# Fitting a nanobody to a helical face of a bacterial redox protein

The surface this nanobody covered was a helical patch on a bacterial redox protein, where nonpolar and aromatic side chains lay alongside histidines and positively charged residues. Nobody measured binding here: every structure and outcome came from computational prediction.

Target sequence: MATITATYLGDLRVESVHVASGARLITDAPVDNNGKGEGFSPTDLCATALASCAMTIIGIYGKMHDVDVTGTSIEVTKTMSANPRRIGKLEVVFTMPDREYTDKQKTMIERAAHTCPVHLSLHPDVEQVFTFHWKR

Starting nanobody (VHH, 119 residues): QVQLAETGGGLVQPGGARTLSCAASESIEDFFLTGWYRQAPGKPRELVAEILLNDAINYGDSLKGRFTISRDNAANTVNLQMNNLAPEDTALYYCNALVFKGSNFYEYWGQGTQVTVSS

Predicted starting complex, target first:
């Protein structure tokens, strides 16, 4: 059984379906690659996947150790490279909730983020930068 | 189901050393987290050490550098080297693991191995 099915809709748009759940998403080419810029591009999904994967791992580690990270906000900056056109850099900034965390908790949360499968799966030439802003 | 089996417990003299070993029924190279906990009589279970998939290590606060956790991929074990043991280290030592299976994570525990430090 396939994990994902997809259909080309024309106009550089693709609809993908997660087979087990029925969840859907549509990709569109970015404006600088002759798309309409009305949604996520395929490389935007890579950026989103990295951020959400790392955040999921942080959540799992936190739950295991009774460290509440609910309300973490994330900003991702994707920088493209040329020759050939590809993702060159993904910068992921985590703004952690306004709660008290020990230095050890901060250290282990930051280290845990780097264990996520997407981080480990991207081509090694993609620069991945994780930055954490701790309010306390 | 992942199964974890602890070995290496027993009676040890104060100041002595002992290595505990946790053998897993599946490859430990893919475990998100593997760790050692201990529970002394009348006390809550406490973290001794844990090691993440990327080799990040966390030690419990009370160990003062006397214990070392390591992963042995060839033996498929996660080991706890304990040095300079004292009576307060007497406890039942448990191995645990956190493993992704499909879209969920599952926590597994061993049966435990007793370490007793004689006076």

Numbering runs sequentially along each chain and follows no antibody scheme. The binder's CDR1 and CDR3 lay mainly against target I57, I60, Y61 and M64, while CDR2 reached target Y61, H65 and the stretch from K104 to T115. All mutations were in the binder, and each mutant was compared with the baseline, the best design up to that point.

## 1. Positions 32 and 53

The first mutant combined F to Y at position 32 (CDR1) with L to Y at position 53 (CDR2). F32 had rested on target I57 and T115, and L53 on T115. Predicted binding was sharply reduced, and no reliable pose emerged. Two tyrosines may have crowded the area around T115, though either alone could have been responsible.

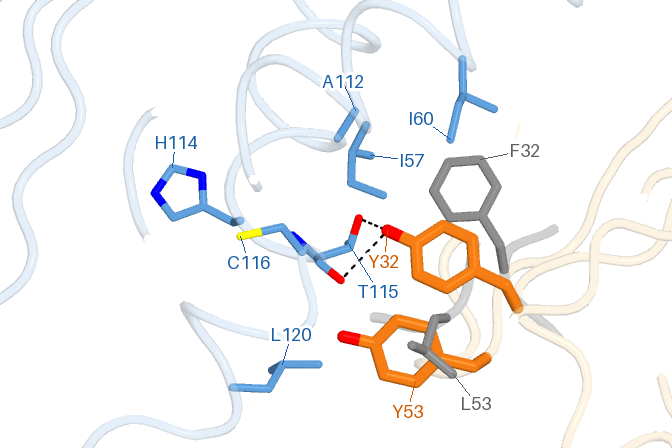
F to Y at 32 and L to Y at 53 near target I57 and T115, with old side chains gray, new ones orange and target residues blue. The close-ups each come from a single predicted structure, whose polar contacts are dashed; a bond that most other predictions lack is treated as absent in the text.

## 2. Positions 100 and 105

In CDR3, F to L at position 100 came with F to Y at position 105. Both phenylalanines had touched target I60, and F100 also touched target I57. Predicted binding was essentially unchanged, so the baseline stayed. L100 kept only I60, while Y105 kept I60 and added packing and a hydrogen bond with target K63. A loss and a gain may have cancelled.

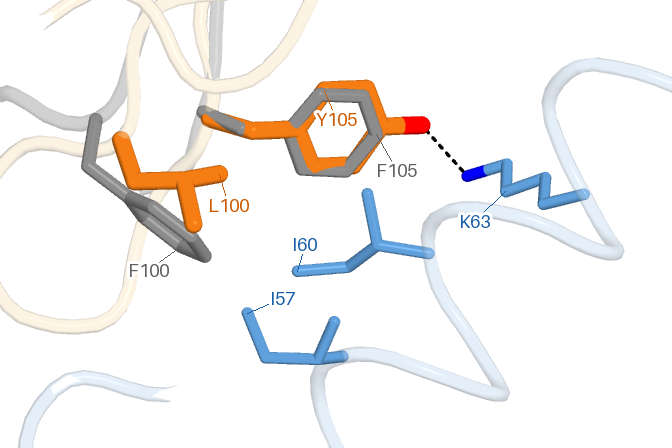
F to L at 100 and F to Y at 105, with target I57, I60 and K63.

## 3. Positions 57 and 58

Next came I to T at position 57 and N to A at position 58, both in CDR2. Binder I57 had only grazed target M108 and R111, while N58 lay against M108. The pair improved predicted binding and became the baseline.

T57 brushed M108, and A58 still packed against it. Elsewhere, binder E50 gained contact with M108, and binder L52 exchanged target T115 for R111. Smaller side chains perhaps let the loop settle differently, but neither mutation could be credited alone.

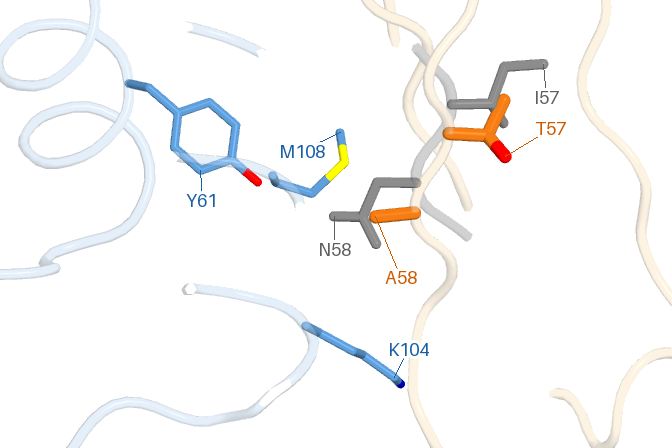
I to T at 57 and N to A at 58, with target Y61, K104 and M108.

## 4. Positions 57 and 98

This mutant paired T to Y at position 57 with L to M at position 98 (CDR3). T57 had skimmed target M108, and L98 had packed against target M64. Predicted binding was reduced. Y57 made only glancing contact with M108 and R111, and M98 still met M64, so the contacts offered no clear explanation.

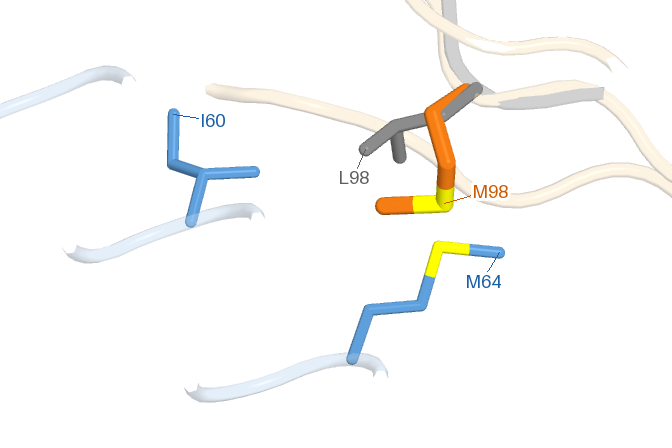
L to M at 98, with target I60 and M64.

## 5. Positions 33 and 52

The mutations were L to I at position 33 (CDR1) and L to I at position 52 (CDR2). L33 had leaned on target Y61, and L52 on target M108, R111 and A112. A large reduction in predicted binding followed, with no dependable placement of the binder. Isoleucine branches closer to the backbone than leucine, which may have spoiled the fit at either site.

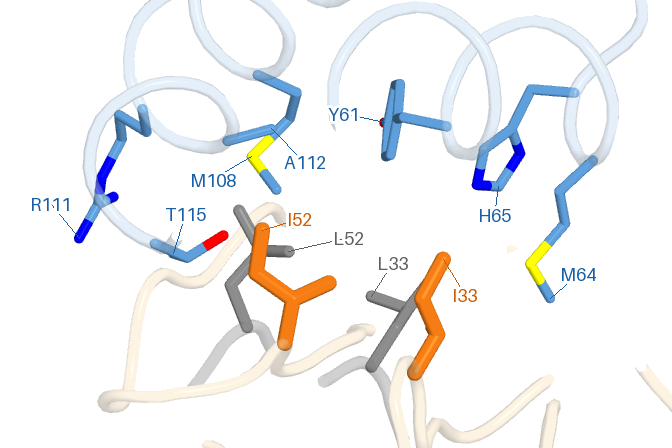
L to I at 33 and 52, with target Y61, M108, R111 and A112.

## 6. Position 53

L to M at position 53 replaced a side chain that sat against target T115. On its own, it improved predicted binding and was carried forward. M53 touched the same residue, so no new partner explained the gain. Flexible, unbranched methionine may simply have fitted that surface better.

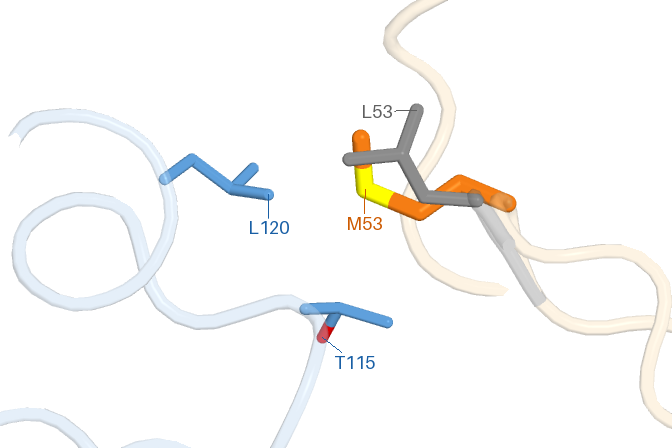
L to M at 53, with target T115 and L120.

## 7. Positions 33 and 105

L to R at position 33 and F to R at position 105 replaced residues touching target Y61 and I60, respectively. Predicted binding was greatly reduced, and the complex could not be modelled with confidence. Burying charge against largely nonpolar side chains is costly, a plausible problem at both positions.

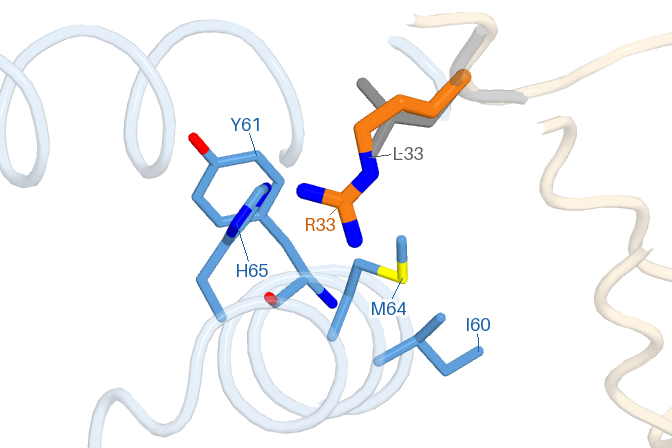
L to R at 33, laid onto the earlier design's pose, with target I60, Y61, M64 and H65.

## 8. Positions 33 and 100

Here L to D at position 33 accompanied F to M at position 100. The old residues had covered target Y61 (L33) and target I57 and I60 (F100). The result was steeply reduced predicted binding and no credible pose. Short, charged aspartate seemed a poor substitute for leucine, although losing the F100 ring may also have mattered.

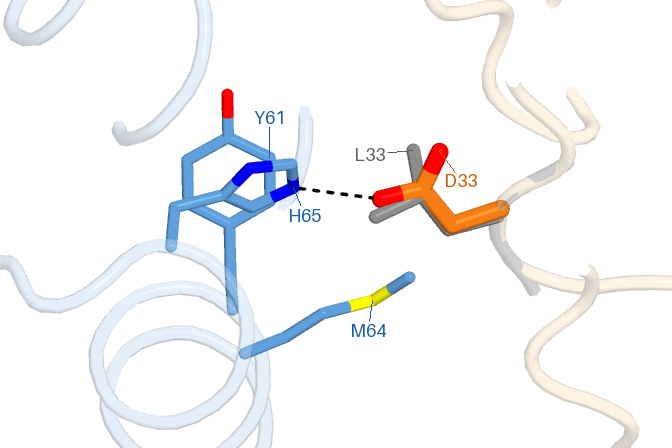
L to D at 33, with target Y61, M64 and H65.

## 9. Position 33

L to G at position 33 removed the side chain resting on target Y61. That alone reduced predicted binding severely and left the pose uncertain. Glycine probably left a gap against the ring and may have loosened CDR1, suggesting that leucine's bulk mattered.

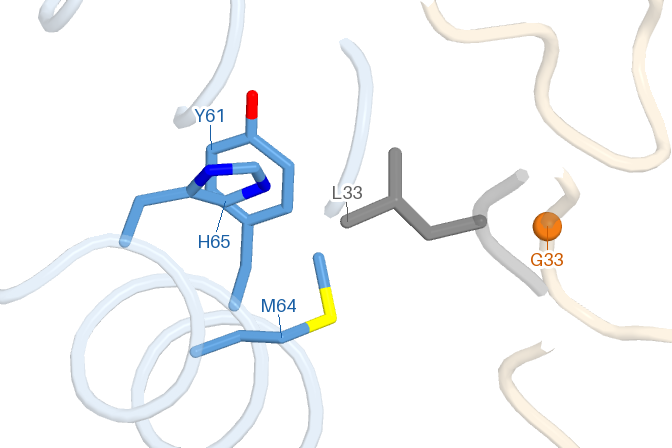
L to G at 33, with target Y61, M64 and H65.

## 10. Position 54

The mutation was N to Y at position 54 (CDR2). N54 had hydrogen bonded to the backbone of target R111 and packed against T115. Predicted binding was heavily reduced, with no trustworthy pose. A compact amide can bond to a helix backbone at close range, where a tyrosine ring probably could not fit.

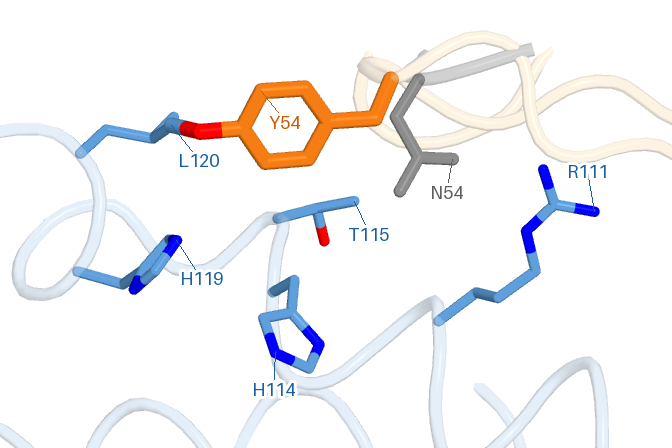
N to Y at 54, with target R111, H114 and T115.

## 11. Positions 33 and 56

L to T at position 33 was combined with A to Q at position 56 (CDR2). L33 had contacted target Y61, and A56 had nestled against target M108 and R111. This mutant showed much reduced predicted binding and no convincing docked arrangement. Threonine may have covered Y61 poorly, or glutamine may have lacked room.

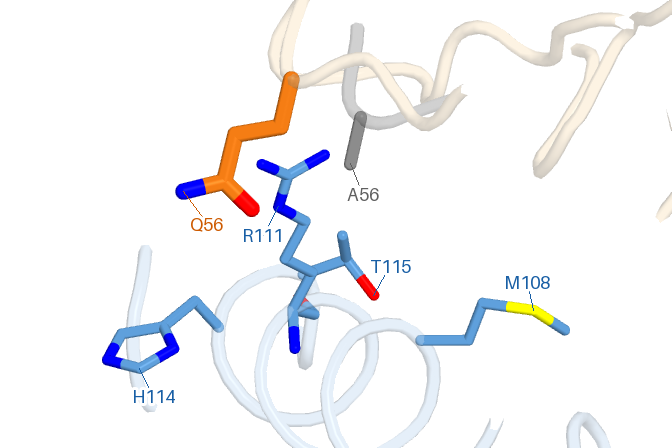
A to Q at 56, with target M108, R111, H114 and T115.

## 12. Position 100

F to L at position 100 returned as a single mutation, replacing the ring on target I57 and I60. Predicted binding was reduced. L100 held no consistent target contact, suggesting that leucine lacked the necessary reach. Y105 may therefore have compensated in mutant 2, although that mutant had a different baseline.

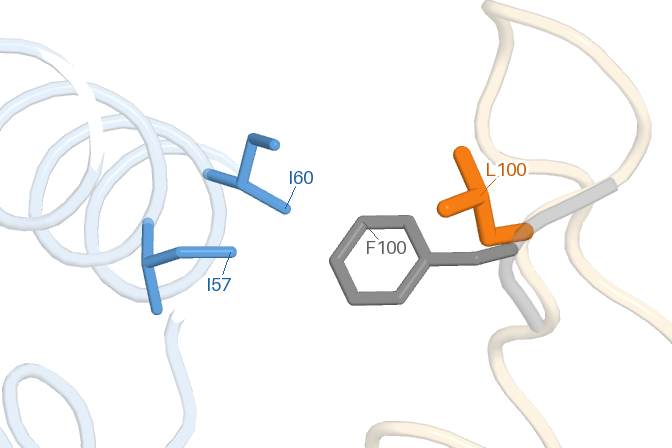
F to L at 100, with target I57 and I60.

## 13. Positions 56 and 105

This mutant carried A to D at position 56 and F to M at position 105. A56 had met target M108 and R111, and F105 had met target I60. Predicted binding was reduced by a wide margin, and no reliable pose remained. Aspartate might in principle pair with R111, but a tight site or the loss of the F105 ring could have outweighed any attraction.

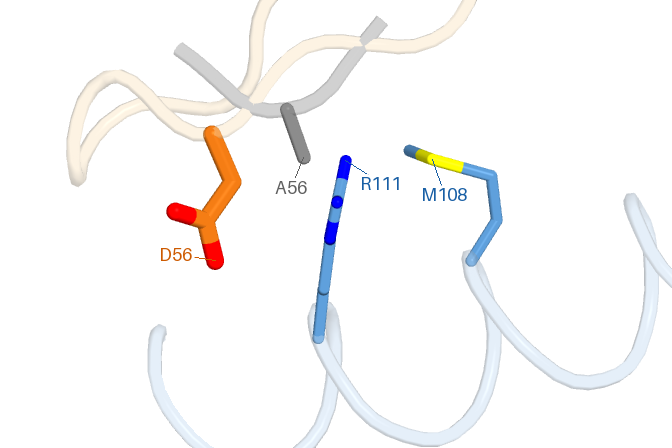
A to D at 56, with target M108 and R111.

## 14. Positions 50 and 100

E to V at position 50 (CDR2) came with F to H at position 100. E50 had hydrogen bonded to target Y61 and H65 and packed against both and M108, while F100 lay on target I57 and I60. Together they strongly reduced predicted binding, leaving the binder's placement unresolved. Valine cannot make those hydrogen bonds and histidine is more polar than phenylalanine, so both were suspects.

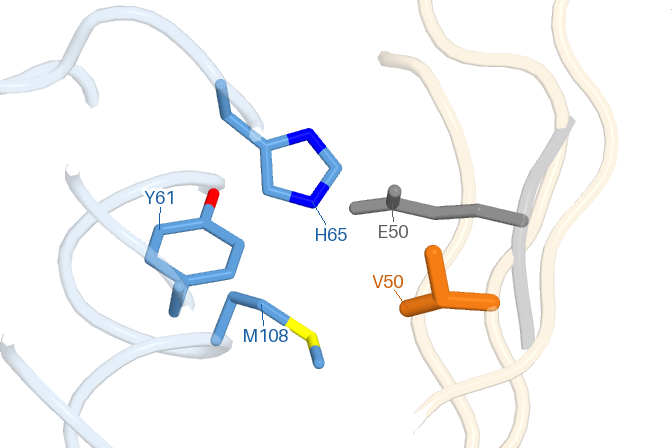
E to V at 50, with target Y61, H65 and M108.

## 15. Positions 32 and 107

F to W at position 32 was paired with E to Q at position 107 (CDR3). In this baseline, F32 touched target I57, I60, Y61 and A112, and E107 touched target M64. Predicted binding was improved, and both mutations were kept.

W32 lost A112, retained the other three contacts and added a hydrogen bond to target T115. Q107 stayed against M64. Tryptophan offers both a broad ring and an NH donor, while neutral glutamine may suit methionine better than glutamate does. Either could have supplied the gain.

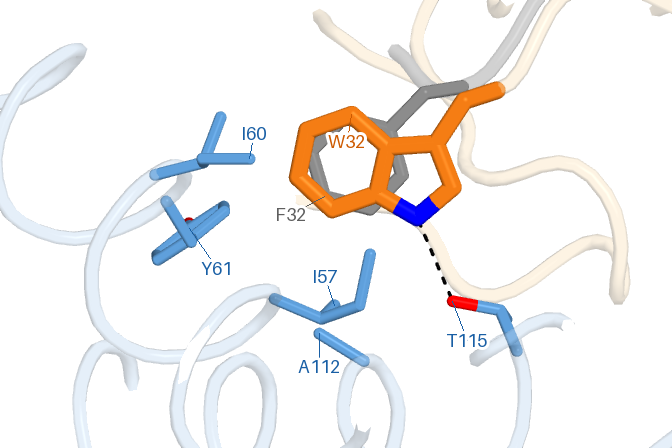
F to W at 32, with target I57, I60, Y61, A112 and T115.

## 16. Position 33

L to I at position 33, now alone, changed the residue against target Y61. Predicted binding was reduced. I33 touched Y61 and M64, but binder Y37 lost target M64, and binder E50 lost its packing against H65 and M108. The different branching apparently disturbed its neighbours. The milder loss than in mutant 5 hinted that I52 had contributed there, though the baselines differed.

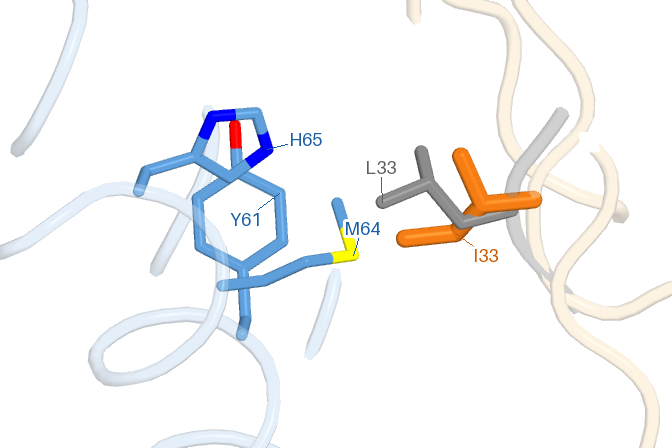
L to I at 33, with target Y61, M64 and H65.

## The best design

Mutant 15 was the overall best, carrying W32, M53, T57, A58 and Q107. Its predicted binding was greatly improved over the start, and its interface was modelled with moderate confidence.

Final sequence: QVQLAETGGGLVQPGGARTLSCAASESIEDFWLTGWYRQAPGKPRELVAEILMNDATAYGDSLKGRFTISRDNAANTVNLQMNNLAPEDTALYYCNALVFKGSNFYQYWGQGTQVTVSS

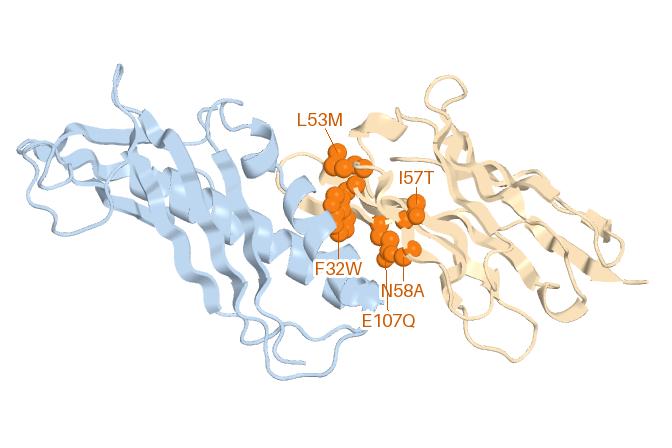
The final complex, with the target pale blue, the binder pale orange and side chains that differ from the start as orange spheres.

## What this target wants from a binder

The predictions favored aromatic cover for target I57, I60 and Y61, supplied by binder W32, F100 and F105, with tyrosine possibly acceptable at 105. They favored leucine at binder position 33 against Y61, since every mutant replacing it fared worse. Target M64 was covered by binder Y37, L98 and Q107.

Along target M108 to T115, the favored CDR2 had nonpolar L52 and M53 and small residues at 56 to 58, though only M53 among these was tested alone. Polar anchors completed the modelled interface: binder E50 bonded to target Y61 and H65, N54 to the R111 backbone, and the Y59 backbone and D61 carboxylate to target K104.

The clearest things to avoid were glycine or isoleucine at 33, tyrosine at 54 and leucine alone at 100. Paired mutations also argued, less directly, against putting charge on the nonpolar patch, enlarging A56 or giving up E50.